# Design review: binders for the LpdD-like chaperone-like domain-containing protein

Target sequence: MQSIETIVSDSKRGYTLQGTVITLDNDDVVVVLGGGRDHIGAIGLAVPRPSLLDQNSISATTSVLTMPGHKDDEPAKYVSEKLAAATERNIAVITGIHYDNLAFTDLEILQKLWISLTEKIIVFINQK

Starting binder design: DEDIDLDIFEKFNIGGIIALLSIYLDGGNQTLKELEQIRDYLKKLMEKNKDDEEIYDELESLLDEVEEMIEEKEEEEQ

Predicted complex (target, then binder):
């Protein structure tokens, strides 16, 4: 079992996203994502498979469990699918992302942070 | 009454839009007008994605949440 912690942040608004990546001996991966006030909001489990639309690409099949009162299921699904397709590993993602009073225009900032964080995680997983 | 700029989503894939809207709505403190604009946008996305059952169901779930939030805002203004 190996682990790494990575964090990305935006200097303009001060938003942060962080990920703890745990690789298991069978090449399965667990990722804990936090942003703002960390918690357990949802768990996504993604299993890679060949795409039905393009046999030369990889997609994923995902199951999601959501905690009552939290809306992290869509972020959990999105990240777990992306990571599973890009790394061809079984990926479990635990998400707990909450930012109070987001301005709508800040979503561009969050998207950029998500892209940066997921690319770092993909590089780490694929180096193993 | 602020109009939200939905054009920021032009370069996002549908899964990313759904995830970011979920985080935005969870943050709270939207105005009634902002919620109504998001509702109308979700309805457009549902029409565009009517052939993708999984995406359609995810959009419908978000729409249901937004409609509840609108109802709560309307009660507060009474």

Every structure and binding outcome described here came from a computer model, and none was measured.

## Helix 1 and the loop before it

The first design combined N13F, in the loop before the binder's helix 1, with I18V and Y24E, both on that helix. The likely effect of the three together was that binding would get much weaker. In the starting design, Tyr24 lay against the target's Leu102, Ala103, Phe104 and Leu107, Ile18 touched the target's Glu74, and Asn13 only grazed its Tyr78. The model found no trustworthy placement for the new version, so its contacts could not be read. A plausible reason is that Y24E put a negative charge into a mostly nonpolar patch, but the three substitutions were not separated. The starting design remained the running best.

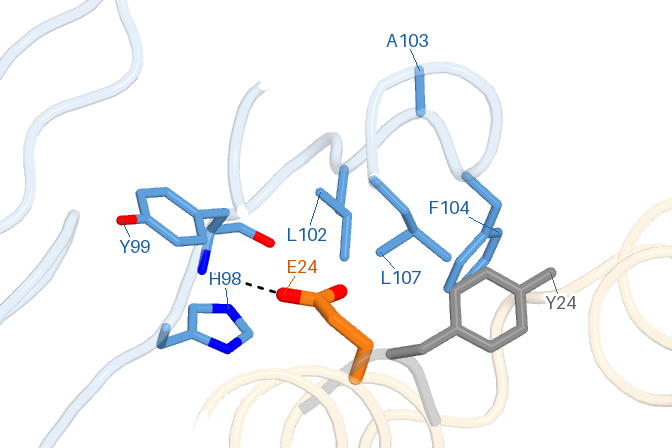
Close-up of Y24E, with the old side chain gray, the new one orange, and target residues including Leu102, Phe104 and Leu107 blue. Only one of the repeated predictions is pictured each time, with dashes for its possible hydrogen bonds; the description keeps to bonds found in a majority of the models.

Next came L6F alone, in the binder's N-terminal loop. Predicted call: it enhanced binding. Leu6 had rested on the target's Phe104, and Phe6 kept that same partner. The likely gain was a larger, aromatic side chain meeting an aromatic residue. With no other change in the design, the predicted improvement belongs to this substitution. L6F was carried forward into the running best.

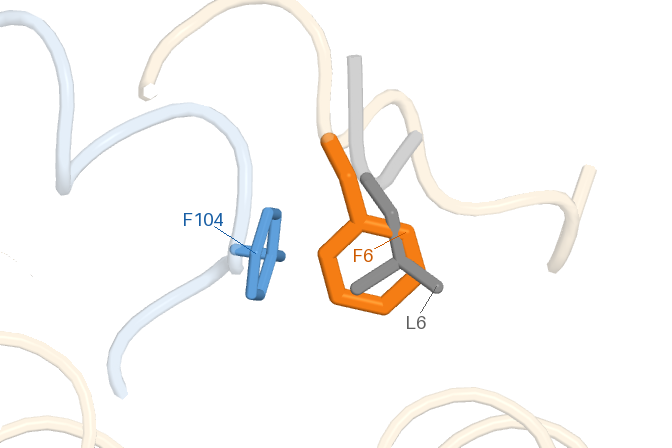
Close-up of L6F beside the target's Phe104.

Two neighbors in the same loop were then changed together, I8L and F9Q. The thing to know about this pair is that it was predicted to weaken the interaction with the target. Ile8 and Phe9 had both sat against the target's Phe104 and Leu107, and neither replacement held a steady contact. Binder residues Phe6 and Leu21 also lost their contact with Phe104, while Ile23 gained one with Tyr99. Glutamine is polar and probably a poor substitute for phenylalanine here, though the share owed to I8L is unknown. The running best stayed as it was.

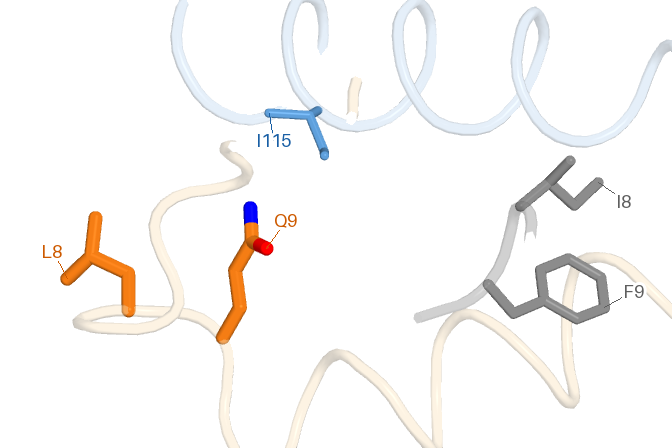
Close-up of I8L and F9Q near the target's Ile115, with the old binder laid onto the new pose.

## Charged positions and the end of helix 1

The next design carried G15K on helix 1, N29Q in the loop after it, and E58R on helix 3. The likely effect was that binding would get neither stronger nor weaker. Gly15 had only brushed the target's Tyr78, whereas Lys15 formed a salt bridge with Glu81. Gln29 hydrogen-bonded to Asn101, which Asn29 had merely touched. Glu58 had paired with Lys77 while sitting close to the like-charged Glu74. Arg58 reversed this, pairing with Glu74 and sitting near Lys77, and the binder's Glu54 lost its own salt bridge with Lys77. The new charge pairs probably did little more than offset the lost ones. None of the three was carried forward.

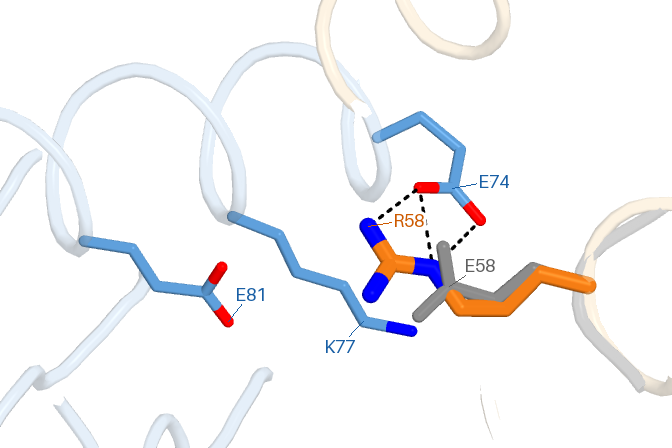
Close-up of E58R near the target's Glu74, Lys77 and Glu81.

G27D, near the end of helix 1, was tried by itself. Predicted call: it did nothing to binding. Gly27 had made a backbone-to-backbone hydrogen bond with the target's Asn101, and the Asp27 side chain instead bonded to the Asn101 backbone. Around it, binder residues Asp26 and Glu65 lost contact with Lys71, and Asn29 lost contact with Asn101. One hydrogen bond seems to have stood in for another. The running best kept Gly27.

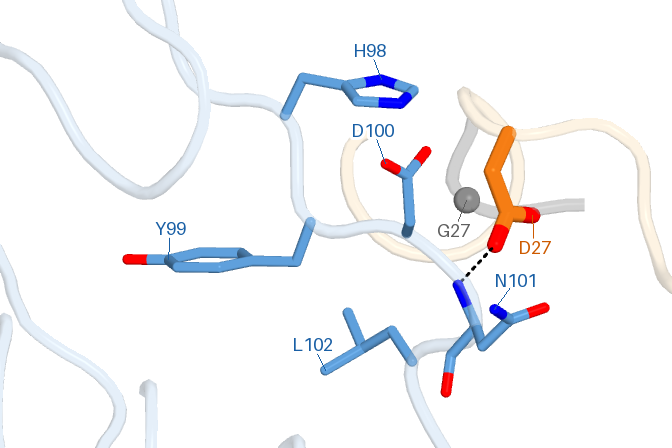
Close-up of G27D near the target's Asp100 and Asn101.

## Around the target's Phe104 and Leu107

I8H in the N-terminal loop was paired with Y24M on helix 1. The thing to know about this pair is that it was predicted to weaken the interaction with the target severely. Ile8 had lain on Phe104 and Leu107. His8 gave up both and turned to Glu108, where it gained a hydrogen bond. Met24 kept Leu102, Phe104 and Leu107 but lost Ala103. The polar histidine was probably a poor replacement for a greasy side chain, and methionine lacks tyrosine's aromatic ring, but the two effects cannot be divided. The running best did not change.

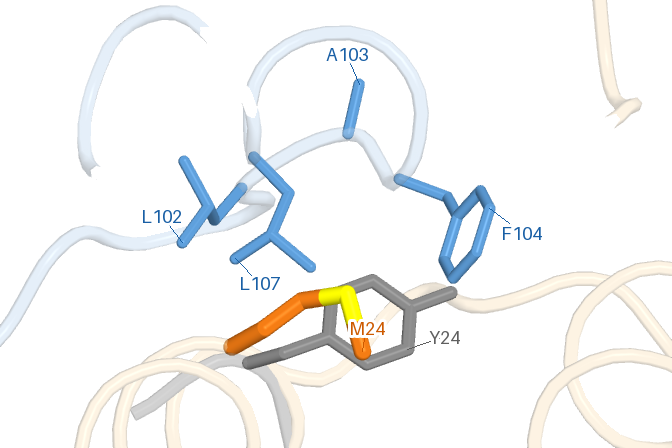
Close-up of Y24M near the target's Leu102, Ala103, Phe104 and Leu107.

The following design joined I4K and I8S in the N-terminal loop with E58Y on helix 3. The likely effect of the trio was that binding would get much weaker. Ile4 had touched Phe104, Ile8 had covered Phe104 and Leu107, and Glu58 had held its salt bridge with Lys77. The model gave no reliable pose for the replacements. Lysine and serine probably suit the nonpolar Phe104 area badly, and tyrosine cannot supply the negative charge that faced Lys77. No single substitution can be blamed, and none was kept.

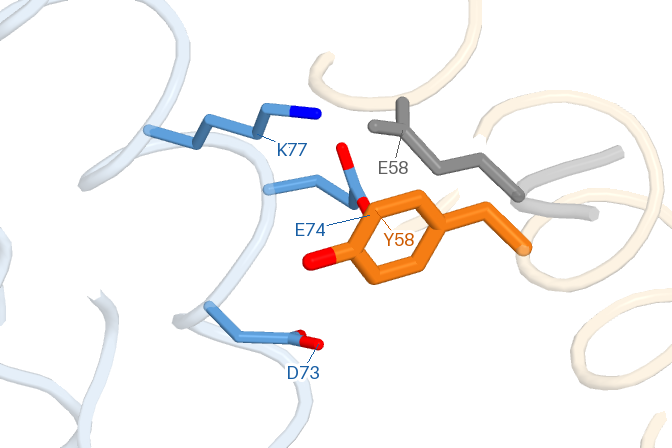
Close-up of E58Y near the target's Asp73, Glu74 and Lys77.

## Positions 12 and 19, beside Tyr78 and Trp114

F12W, in the loop just before helix 1, was tested with A19M on the helix. Predicted call: the pair enhanced binding. Trp12 kept the partners of Phe12, namely the target's Tyr78, Gln111 and Ile115. Ala19 had touched Pro75 and Tyr78, and the longer Met19 reached Glu74 and Trp114 as well. The larger nonpolar side chains probably covered more of this surface, though the pair was not split. Both substitutions were carried forward, alongside L6F.

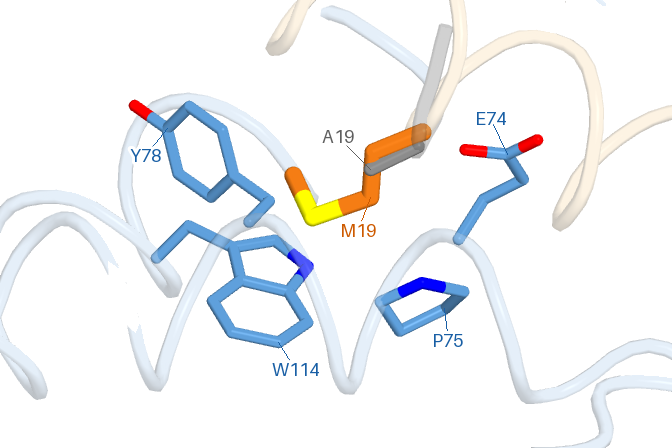
Close-up of A19M near the target's Glu74, Pro75, Tyr78 and Trp114.

On that background, I4L, G15K and G27D were combined. The thing to know about this trio is that it was predicted to leave the interaction with the target alone. Leu4 stayed on Phe104, Lys15 touched Tyr78 and paired with Glu81, and Asp27 bonded to the Asn101 backbone. Against those, Ile8 lost its contacts with Leu107 and Glu108 and its backbone hydrogen bond to Gln111. Gains and losses plausibly balanced. The running best was unchanged.

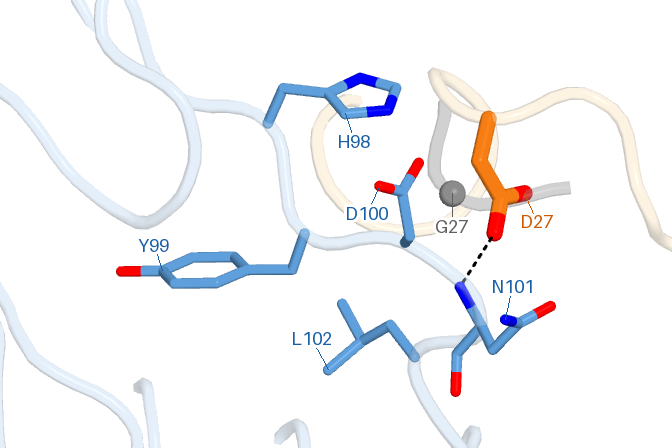
Close-up of G27D, from the design with I4L and G15K, near the target's Asp100 and Asn101.

## Position 23, over Pro75 and Ile97

The next design held I8M in the N-terminal loop plus L20F and I23R on helix 1. The likely effect was that binding would get much weaker. Before the change, Ile23 sat among the target's Pro75, Ile97, Tyr99 and Trp114, Leu20 lay on Gln111, and Ile8 touched Phe104, Leu107 and Glu108. The model could not place the new side chains with confidence. Arginine brought a positive charge to a largely nonpolar pocket, which is a likely but unproven cause. All three were dropped.

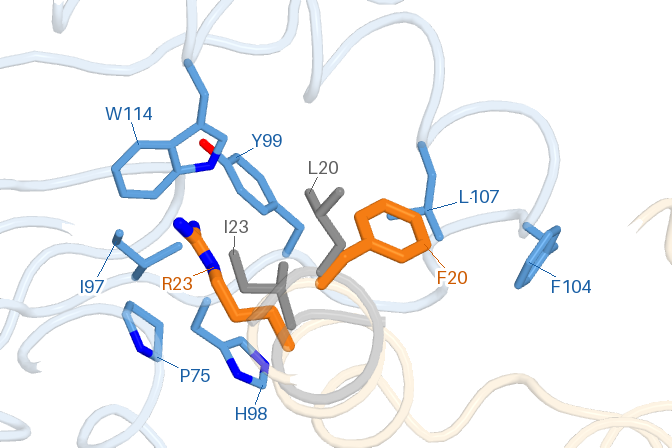
Close-up of I23R and L20F near target residues including Pro75, Ile97 and Trp114, with the variant laid onto the earlier design's pose.

F6M in the loop was then joined with I23K on helix 1. Predicted call: the pair reduced binding, and by a wide margin. Met6 no longer held Phe104 steadily. Lys23 found a salt bridge with Asp72 and a hydrogen bond to the Ile97 backbone, but lost Pro75, Tyr99 and Trp114, and the whole binder shifted. A charged side chain probably fits this pocket poorly even with an acidic partner nearby, although F6M may share the blame. The running best kept Phe6 and Ile23.

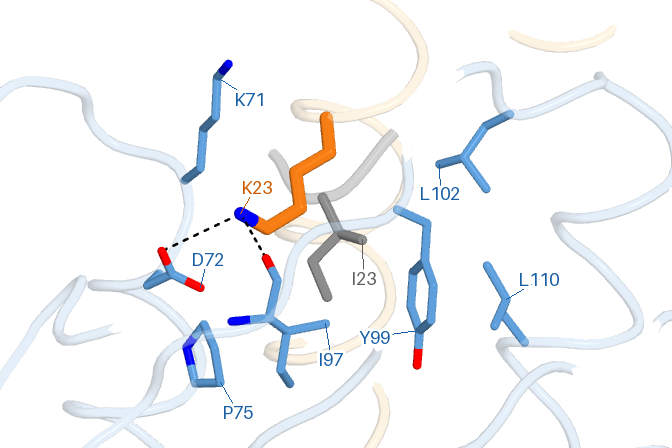
Close-up of I23K near target residues including Asp72, Pro75, Ile97 and Tyr99.

## Position 27, beside Asn101

G27D was tried alone again, now with Trp12 and Met19 present. The thing to know about it in this setting is that it was predicted to weaken the interaction with the target. Asp27 again replaced a backbone-to-backbone hydrogen bond with one from its side chain to the Asn101 backbone. Leu20 gained Leu107 and Leu110, while Ile8 lost Leu107 and its backbone bond to Gln111, and Asn29 lost Asn101. These mixed changes do not clearly explain why the result was poorer than on the earlier background. Gly27 stayed.

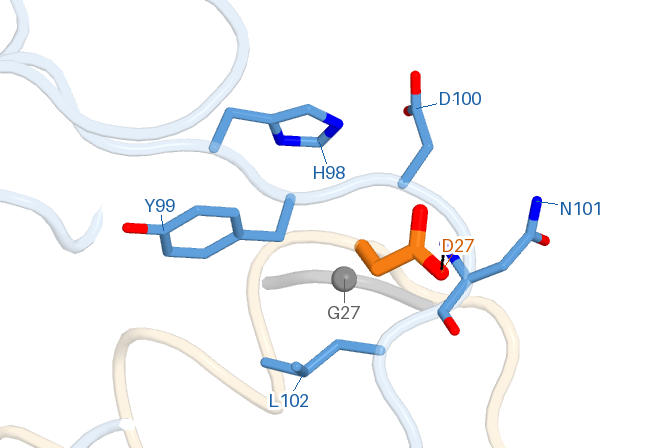
Close-up of G27D, alone in the design with Trp12 and Met19, near the target's Asp100 and Asn101.

G27D then appeared with E34Q, on helix 2. The likely effect of the pair was that binding would get weaker. Neither Glu34 nor Gln34 held a steady contact with the target, while Asp27 made its familiar bond to the Asn101 backbone. Leu20 lost Gln111 and Asn29 lost Asn101. Because G27D alone had just given a similar call, E34Q need not have contributed, but the contacts do not settle it. Neither was kept.

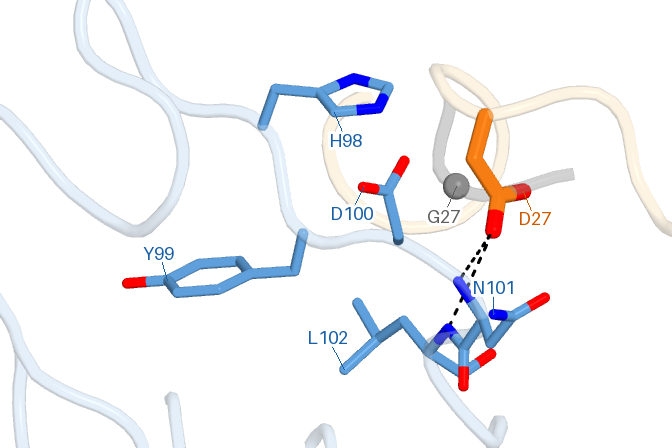
Close-up of G27D, from the design with E34Q, near the target's Asp100 and Asn101.

## Position 16 and its neighbors

The next design combined I4L in the N-terminal loop, G16I on helix 1 and E65D on helix 3. Predicted call: the trio enhanced binding. Leu4 kept Phe104. Gly16 had only skimmed the target's Tyr78, whereas Ile16 made a full contact with it. Asp65 largely gave up the salt bridge that Glu65 had formed with Lys71. Trp12 moved from Tyr78 toward Leu107 and Glu108. The added nonpolar side chain at position 16 is a reasonable explanation, but no design isolated it. All three substitutions were carried forward.

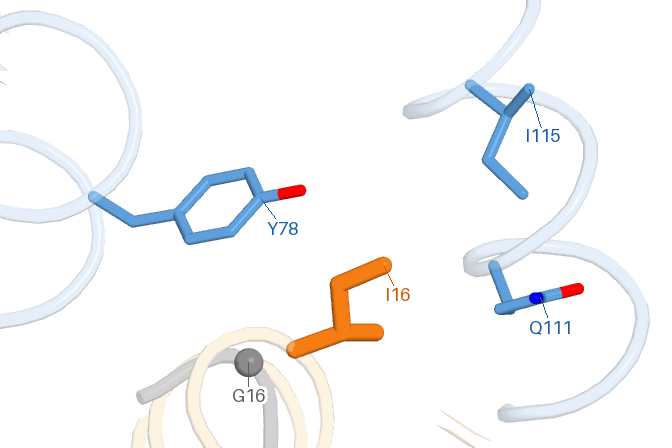
Close-up of G16I near the target's Tyr78, Gln111 and Ile115.

W12F, I16G and M19A, which restored the starting residues at three positions, were tested together. The thing to know about this trio is that it was predicted to weaken the interaction with the target. Phe12 returned to Tyr78, Gln111 and Ile115, Gly16 barely met Tyr78, and Ala19 lost Trp114. Ser22 also lost its hydrogen bond to the Lys71 backbone. Smaller side chains probably covered less of the surface, though the shares remain unknown. The running best kept Trp12, Ile16 and Met19.

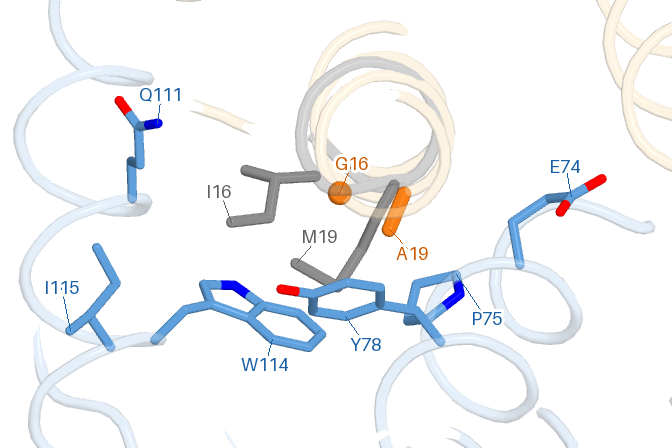
Close-up of M19A and I16G near target residues including Tyr78, Gln111 and Trp114.

## The inward face of helix 1

I23V was made alone. The likely effect was that binding would get neither stronger nor weaker. Val23 kept Tyr99 but lost steady contact with Pro75, Ile97 and Trp114. Those losses alone would suggest a penalty that the model did not predict. Valine is still nonpolar, which may be why it was tolerated. The running best retained Ile23.

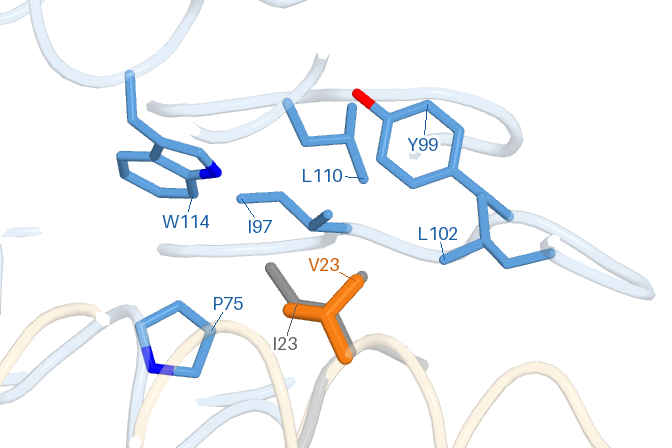
Close-up of I23V near target residues including Pro75, Ile97, Tyr99 and Trp114.

M19L and Y24G on helix 1 were combined with E58Y on helix 3. Predicted call: the trio reduced binding severely. Met19 had covered Glu74, Pro75, Tyr78 and Trp114, Tyr24 had covered Leu102 through Phe104 and Leu107, and Glu58 had paired with Lys77. No dependable pose emerged. Glycine removed the whole tyrosine side chain, a likely contributor, but the other two changes cannot be cleared. None was carried forward.

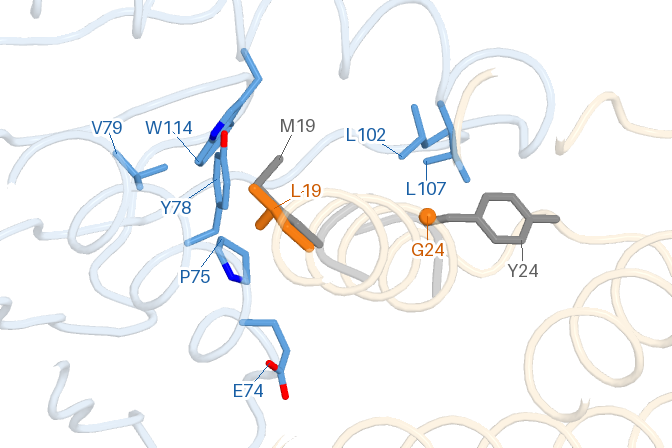
Close-up of M19L and Y24G near target residues including Pro75, Trp114, Leu102 and Leu107.

M19H and L20E on helix 1 were joined by G28K in the loop that follows. The thing to know about this trio is that it was predicted to weaken the interaction with the target severely. Met19 had held its four partners, Leu20 had lain on Leu110 and Gln111, and Gly28 had only grazed Asn101. Again the model produced no pose worth reading. A charged glutamate in place of leucine beside Leu110 is a likely problem, but not an isolated one. The running best stood.

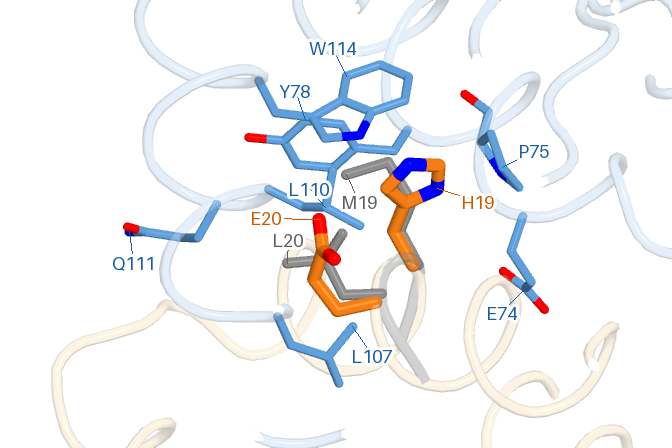
Close-up of M19H and L20E near target residues including Pro75, Tyr78, Leu110 and Trp114, with the variant laid onto the earlier design's pose.

## Position 27, beside Asp100

G27D was tested alone once more, now with Leu4, Ile16 and Asp65 also in place. The likely effect was that binding would get neither stronger nor weaker. Asp27 bonded to the Asn101 backbone as before, but it also sat against the target's Asp100, and Asn29 lost Asn101. Repulsion between the two negative charges may have offset the new hydrogen bond. Gly27 was retained.

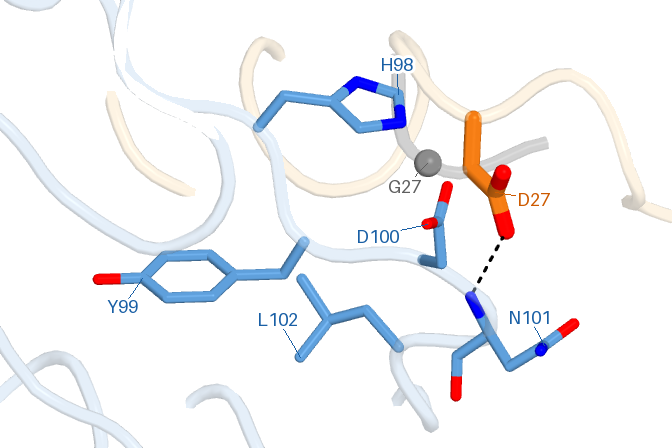
Close-up of G27D, alone in the design with Ile16, near the target's Asp100 and Asn101.

## The resulting design

The overall best was the running best carrying I4L, L6F, F12W, G16I, A19M and E65D. It was predicted to bind far better than the starting design, with a confidently modelled interface.

Final binder design: DEDLDFDIFEKWNIGIIIMLLSIYLDGGNQTLKELEQIRDYLKKLMEKNKDDEEIYDELESLLDDVEEMIEEKEEEEQ

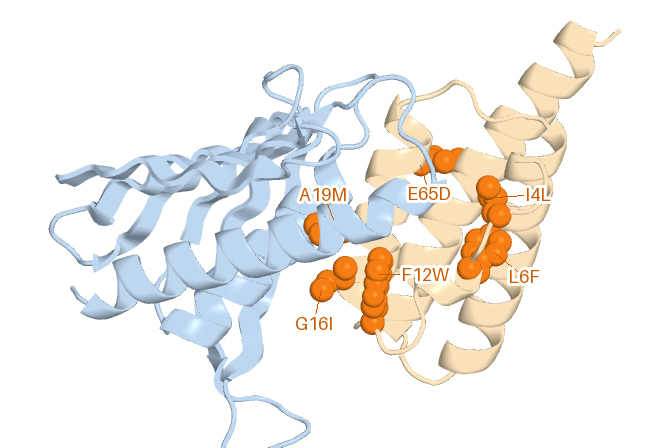
The whole final complex, with the target pale blue, the binder pale orange, and the side chains that differ from the start as orange spheres.

## What this target wants from a binder

The predictions favor a nonpolar binder surface wrapped around the target's Phe104. Position 6 gives the clearest lesson, since phenylalanine improved on leucine by itself. Leucine at 4, isoleucine at 8, phenylalanine at 9 and tyrosine at 24 complete that surface. Every replacement tried at 8, 9 or 24 came in a losing design, though always alongside other changes.

Along helix 1, the predictions favor tryptophan at 12, isoleucine at 16 and methionine at 19, near Tyr78, Trp114 and Gln111. Their support comes from combinations, so their separate values are uncertain. Leucine at 20 is best left alone on present evidence. Position 23 wants an aliphatic side chain: valine was tolerated, while arginine and lysine appeared only in designs predicted to be far worse.

Glycine at 27 remains the safer choice beside Asn101, because aspartate was neutral at best and sometimes harmful. On helix 3, glutamate at 54 and 58 suits Lys77. Arginine at 58 was tolerated in one combination, but tyrosine there appeared only in two heavily weakened ones. Above all, the predictions advise against placing charged or polar side chains in the nonpolar patches around Phe104 and Pro75, even where a new salt bridge or hydrogen bond looks available.